# A nanobody on the surface of an NlpC/P60 domain

The surface this nanobody covers has a helical face with exposed nonpolar side chains, a neighboring stretch of strands, and loops that carry charged groups. It belongs to an NlpC/P60 domain-containing protein from Actinomycetes. All structures and effects on binding described here are computed rather than measured.

Target sequence: MSAAPAIDGSLASAVVAEAFKYIGTPYVSGGASPSGFDCSGFLQYVFAQVGVSLPRTSSAQAAAGYRVSASEARAGDLIYQPGHIGIYLGDGQHIAARSPGTPLKAGPVYMTSPQYIRVLG

Starting nanobody: QLQLVESGGGLVQAGGSLRLSCTASGSAWLMGWFRQGPGKEREFVAVISTKSGSTYYVDSVKGRFTISRDNAKNTLYLQMNSLKSEDTAVYYCAAEGPYDRDDAMYWGKGTRVTVSS

Predicted complex (target, then binder):
């Protein structure tokens, strides 16, 4: 194992791999653990597993990093629109806890004007 | 409706290799592999974006497993090298279909991999 400094892409890959562990988790308002997540609780939990602390609410998470353009966005960036936040996977895809009755899943970005937020570097 | 059919599972000695295949009945946005070991919950193994080819792996398989896809055949592969007893599991193909509004990812029935010491 190389002792070279971590590259932003390797931490992003760790975030994405961690996020996929929770596919199928029930949506629970106020939830921030594998027994049930809401949108920002999911992000807070996943990023904590890779050593990155995010605040609890989606609006605070959107303010925790810096905005990047859609063309610069990459896997591991946050993807935000008021009322929803998720983890961007690249290629127009994201993974998120979405809403009551929808188990945590990956899927196409359905947001019409999302913001992309870089927190991993 | 996206249908996924896995194949390639079997019995293999530790240190050996297997290649799993999953044929999808149509286009998918993301495809991946999950596994469920004896007495364990299903866990993520690897995923590939069908558009960019970007791949992501759980740490325990990095350097040993390679996910790939043949776009012309709608077929997903998992090349598993340097197999360990801990890799014993039923391996499930999973995919996200482009016509799936807010539904869960599609899942295959699984293919069993047994790694003997």
């Amino acid at each position: 194992m190389s002792a070279a400094p971590a590259i932003d892409g390797s931490l992003a890959s760790a975030v994405v791999a961690e996020a996929f562990k929770y596919i199928g988790t029930p949506y629970v308002s106020g939830g921030a653990s594998p027994s049930g997540f809401d949108c920002s609780g999911f992000l807070q939990y996943v990023f904590a597993q890779v050593g990155v602390s995010l605040p609890r609410t989606s609006s605070a998470q959107a303010a925790a990093g810096y905005r990047v353009s859609a063309s610069e966005a990459r896997a591991g960036d946050l993807i935000y629109q008021p009322g929803h936040i998720g983890i961007y996977l690249g290629d127009g895809q994201h993974i998120a806890a979405r809403s009551p009755g929808t188990p945590l899943k990956a899927g196409p970005v359905y947001m019409t004007s999302p913001q992309y937020i870089r927190v991993l570097g | 409706q996206l249908q996924l059919v896995e194949s390639g599972g079997g019995l293999v000695q530790a240190g050996g290799s297997l290649r799993l295949s999953c044929t999808a009945s149509g286009s998918a946005w993301l495809m991946g592999w999950f596994r469920q070991g004896p007495g364990k919950e299903r866990e993520f193994v690897a995923v590939i974006s069908t558009k960019s080819g970007s791949t992501y792996y759980v740490d325990s398989v990095k350097g040993r497993f390679t996910i790939s896809r043949d776009n012309a055949k709608n077929t997903l592969y998992l090349q598993m090298n340097s197999l360990k007893s801990e890799d014993t599991a039923v391996y499930y193909c999973a995919a996200e279909g482009p016509y799936d509004r807010d539904d869960a990812m599609y899942w295959g029935k699984g293919t069993r991999v047994t790694v003997s010491s």

Numbering runs sequentially along each chain and follows no antibody scheme. At the start, binder F34, F44, V47, Y56 and M105 cover the target's helical side, from S13 to I23. Binder S49 and S52, in CDR2, hydrogen-bond to target D91, while CDR1 and CDR3 meet the target strands at Q93 and between K105 and P108. Each variant makes one swap in the incumbent, the best design so far.

## 1. V47L

The binder swap V47L is disfavored by the calculation. Valine, at the approach to CDR2, rests against target F20, whereas the leucine variant cannot be placed reliably on the target. The longer side chain may crowd the aromatic ring. The starting design remains the incumbent.

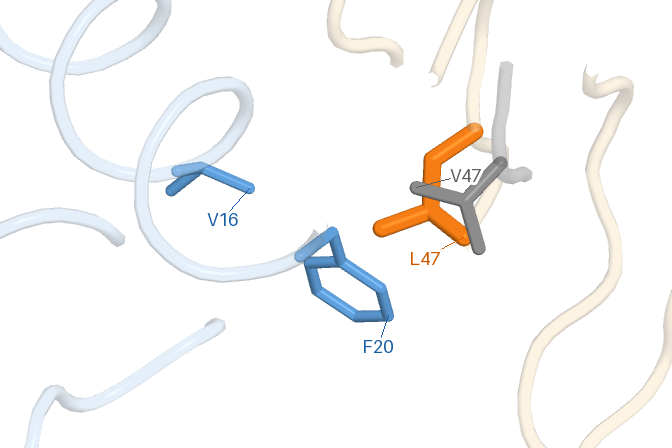
V47L near target V16 and F20, with the old side chain in gray, the new one in orange and target residues in blue. Dashes in these pictures mark polar contacts in a single prediction; the description keeps to bonds found in a majority of the models.

## 2. Y56Q

The calculation disfavors Y56Q, just beyond CDR2. The binder's tyrosine lies across target S13, V16 and A75, and with glutamine no dependable binding geometry emerges. A flexible, polar amide is plausibly a poor cover for this largely nonpolar patch.

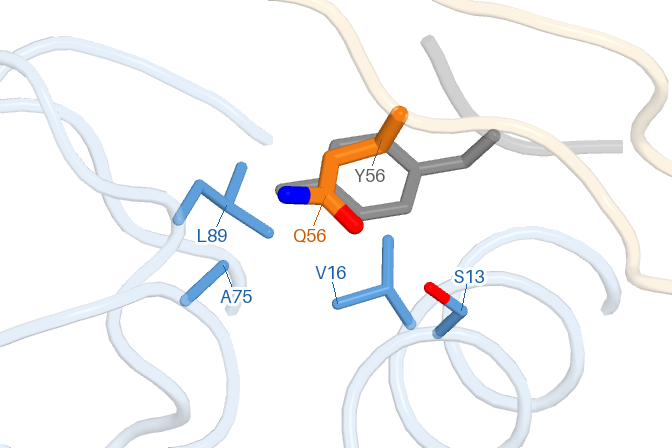
Y56Q with target S13, V16, A75 and L89.

## 3. Y56F

Y56F is also disfavored. Phenylalanine keeps the ring that meets target S13, V16 and A75 and lacks only the hydroxyl, yet the modelled complex becomes uncertain. The starting contacts show no hydrogen bond from that hydroxyl to the target, so they leave the result unexplained.

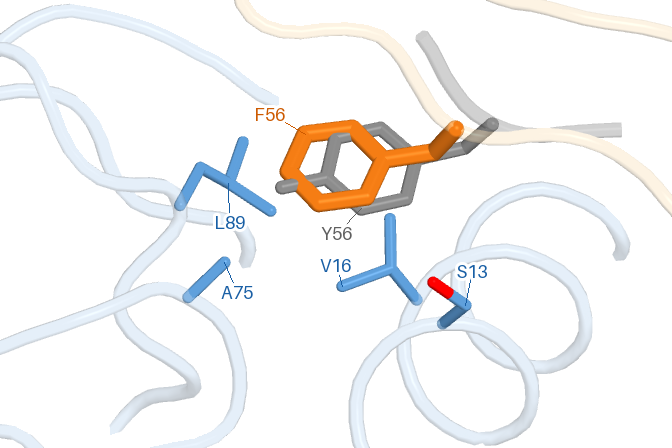
Y56F beside target S13, V16, A75 and L89.

## 4. S49Y

In CDR2, S49Y comes out disfavored. The binder gives up a serine that hydrogen-bonds to target D91, and the variant finds no convincing placement. A large, rigid ring may be hard to accommodate so close to the target loop.

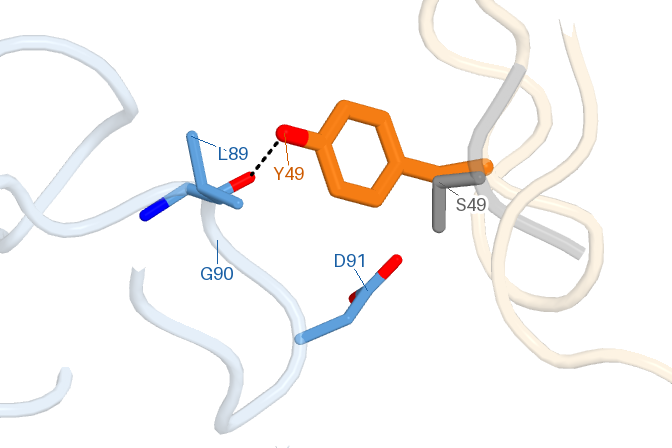
S49Y with target L89, G90 and D91.

## 5. L30N

The CDR1 swap L30N is disfavored by the calculation. Leucine leans on target Q93, and although asparagine could in principle pair with that amide, no reliable complex results. The loss of nonpolar surface is one possible cause.

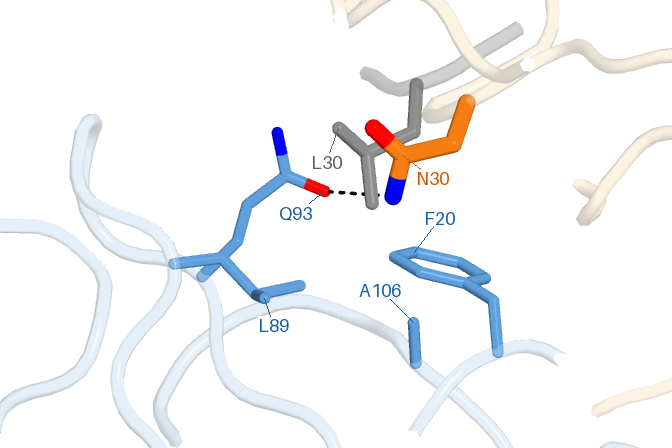
L30N among target F20, L89, Q93 and A106.

## 6. S52L

The calculation disfavors S52L. Binder S52 hydrogen-bonds to target D91, which a leucine side chain cannot do, and the variant's position on the target is unresolved. Putting bulky hydrocarbon beside a carboxylate probably carries a cost.

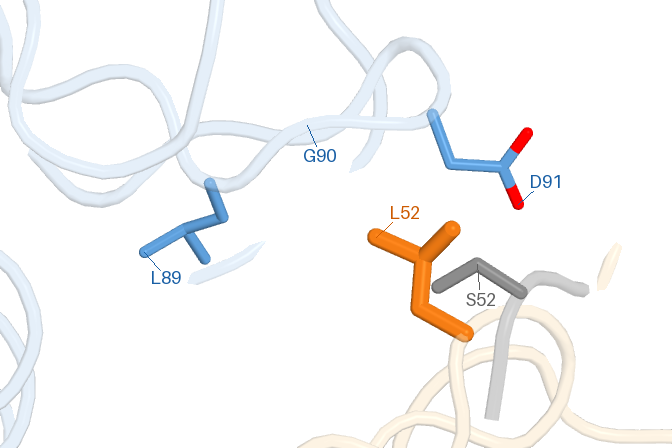
S52L near target L89, G90 and D91.

## 7. L30V

L30V is disfavored, leaving the starting design as the incumbent. Valine is nonpolar but shorter than the leucine that reaches target Q93, and it yields no trustworthy arrangement. Together with L30N, this suggests that leucine's reach and shape matter here.

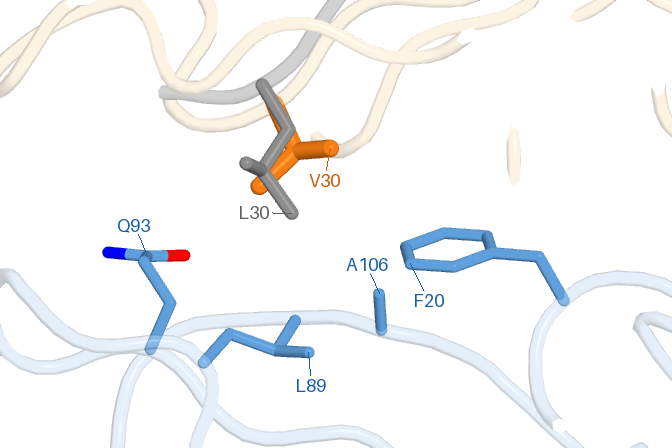
L30V with target F20, L89, Q93 and A106.

## 8. E96I

E96I, at the base of CDR3, is favored by the calculation and becomes the incumbent. Glutamate lies against target G107 without forming a salt bridge to the target, while isoleucine settles on target A106. This stretch of strand offers mainly backbone and a methyl group, so it likely suits a hydrocarbon better than a charge that must shed water.

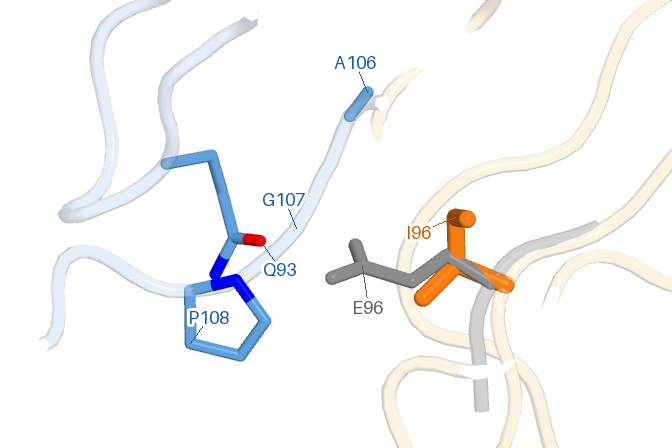
E96I alongside target Q93, A106, G107 and P108.

## 9. A104D

Added to E96I, the CDR3 swap A104D is favored and carried forward. Neither alanine nor aspartate holds a persistent contact with the target in this comparison, so direct contacts do not explain the gain. An effect on loop shape or longer-range electrostatics is possible.

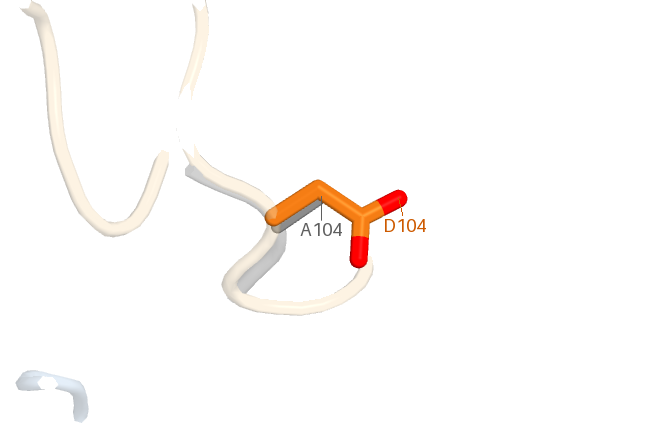
A104D, with no target residue close enough to be drawn.

## 10. S49L

The calculation favors S49L, which joins E96I and A104D in the incumbent. The binder trades serine's hydrogen bond to target D91 for nonpolar contact with target L89. Binder S52 also gains a backbone hydrogen bond with D91, and binder F34 regains its contact with target I23. Leucine may fill a space that tyrosine overfills, although S49Y is tested on a different background.

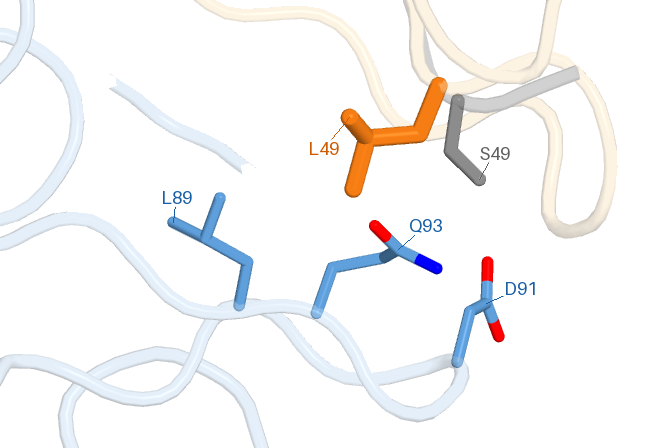
S49L with target L89, D91 and Q93.

## 11. D100S

The calculation is essentially indifferent to D100S, and the incumbent keeps its aspartate. This CDR3 residue only grazes target P108, and serine makes no lasting contact. The position appears to contribute little to recognition.

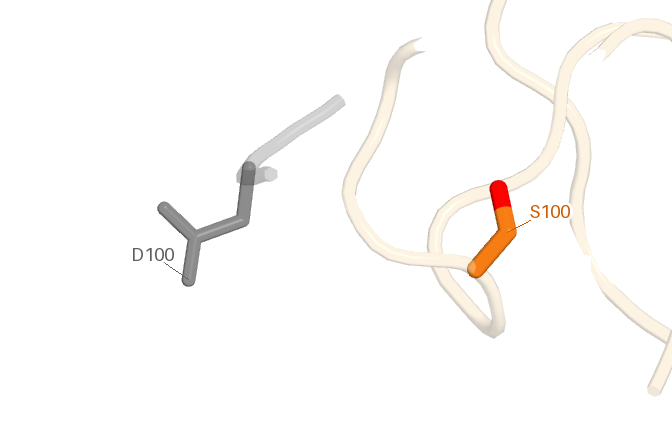
D100S, with the old binder laid onto the new pose and no target residue near enough to be drawn.

## 12. Y56L

Y56L is neither favored nor disfavored, and is not adopted. The incumbent's tyrosine covers target S13 and V16, whereas leucine meets V16 and A75 as the binder shifts. Binder W29 gains contact with target L89 and a hydrogen bond to Q93, and binder F34 moves from target I23 to F20. Meanwhile, binder V47 leaves target F20 and binder L49 leaves target L89.

The gains and losses seem to cancel. Tyrosine is therefore replaceable on this background, which differs from the one used for Y56Q and Y56F.

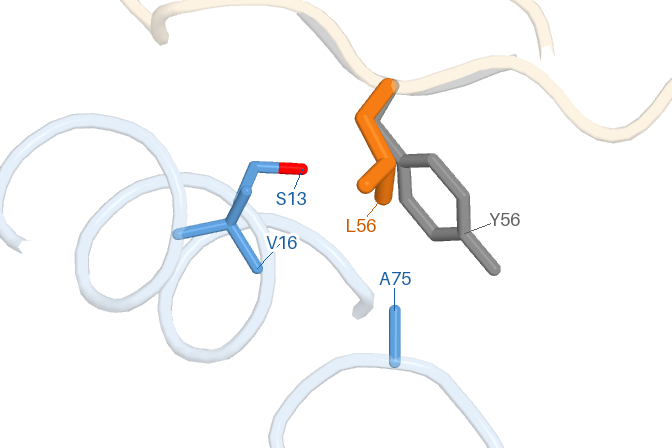
Y56L with target S13, V16 and A75, the old binder laid onto the new pose.

## 13. D103G

D103G, in CDR3, is favored by the calculation and enters the incumbent. The outgoing aspartate forms salt bridges with target R98 and K105, while glycine merely brushes the target strand from K105 to P108. However, binder D104 now takes up a salt bridge with K105. In CDR2, L49 gains contact with target G90, and binder K51 gains a backbone hydrogen bond with target D91.

Glycine's small size and backbone freedom may let the binder seat itself better, repaying the lost ion pairs with contacts elsewhere.

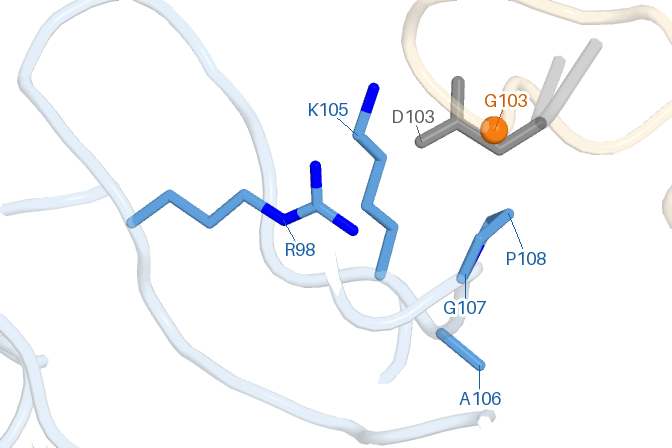
D103G with target R98 and K105 through P108.

## 14. K51N

Against the new incumbent, the CDR2 swap K51N is disfavored. Asparagine preserves the backbone hydrogen bond with target D91 but loses lysine's close packing against that residue. A long, positively charged side chain probably complements the acidic site better, even without a modelled salt bridge.

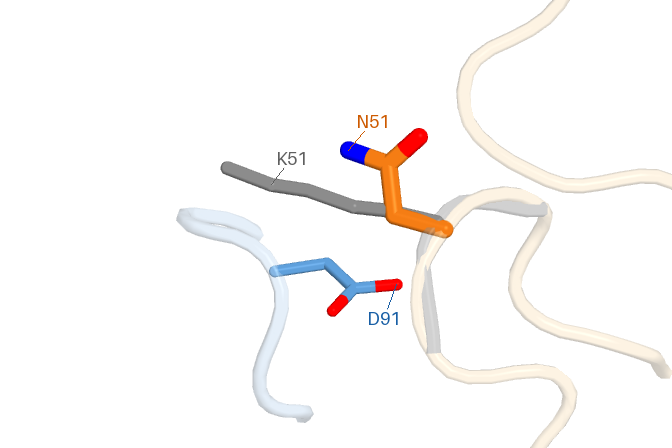
K51N beside target D91.

## 15. D104N

The calculation disfavors D104N. The binder's salt bridge to target K105 dwindles to a glancing contact, and binder K51 loses its backbone hydrogen bond with target D91. Because asparagine nearly matches aspartate in size, the comparison points to charge as the useful property on this background.

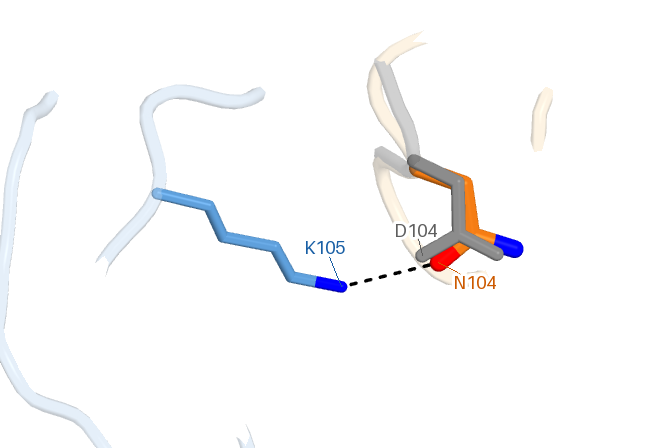
D104N beside target K105.

## 16. S52H

S52H is strongly disfavored by the calculation. Histidine still hydrogen-bonds to target D91 and presses against it, but serine's backbone hydrogen bond is gone. Binder K51 loses its own backbone bond with D91, and binder L49 parts from target G90 and D91. The ring seems to pry CDR2 away from the target loop.

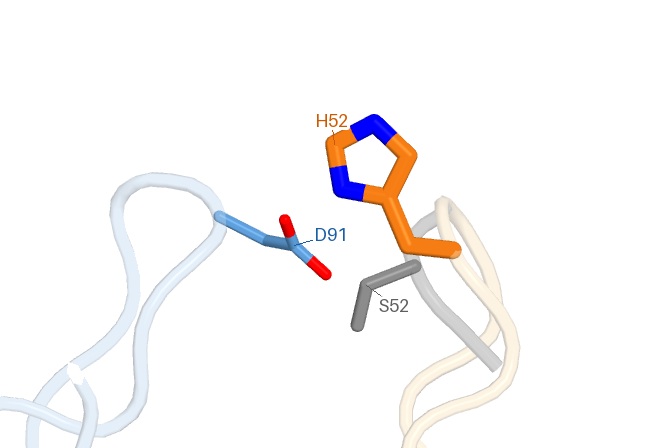
S52H with target D91.

## 17. S52N

S52N is disfavored, and the incumbent stands. Asparagine keeps both kinds of hydrogen bond with target D91 and adds packing against it. Yet binder L49 again loses target G90 and D91, and binder K51 loses its backbone bond with D91. Even a modestly larger side chain appears to make its contacts at its neighbors' expense.

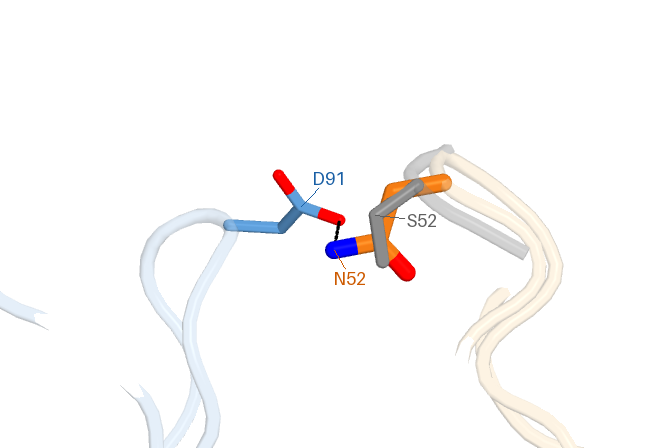
S52N with target D91.

## The resulting design

The best design overall is variant 13, which carries S49L, E96I, D103G and A104D. The calculation favors it over the start by a wide margin, and its interface is predicted with confidence.

Final nanobody: QLQLVESGGGLVQAGGSLRLSCTASGSAWLMGWFRQGPGKEREFVAVILTKSGSTYYVDSVKGRFTISRDNAKNTLYLQMNSLKSEDTAVYYCAAIGPYDRDGDMYWGKGTRVTVSS

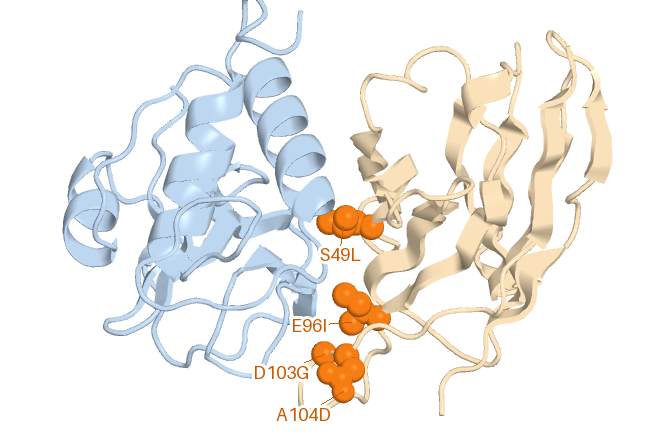
The whole final complex, with the target in pale blue, the binder in pale orange and side chains that differ from the start as orange spheres.

## What this target wants from a binder

On the helical side, the predictions favor a nonpolar cover. Binder L30, F44 and V47 gather around target F20, binder F34 and M105 meet target I23, and binder Y56 lies over target S13 and V16. Shape appears to count, since even the conservative swaps V47L, L30V and Y56F are disfavored in the starting design, as are the polar L30N and Y56Q. Leucine at 56 is tolerated on a later background but brings no gain.

Around target L89 to D91, the predictions favor a closely seated CDR2, with leucine at 49 for packing, lysine at 51 and a small serine at 52. Swaps to avoid are tyrosine at 49, asparagine at 51 and larger residues at 52, especially histidine.

Along the target strand from K105 to G107, the predictions favor nonpolar isoleucine at binder position 96, glycine at 103 and a negative charge at 104 to pair with target K105. Binder D102 adds backbone hydrogen bonds with target R98 and K105. Glutamate at 96 and a neutral amide at 104 are both expected to bind less well.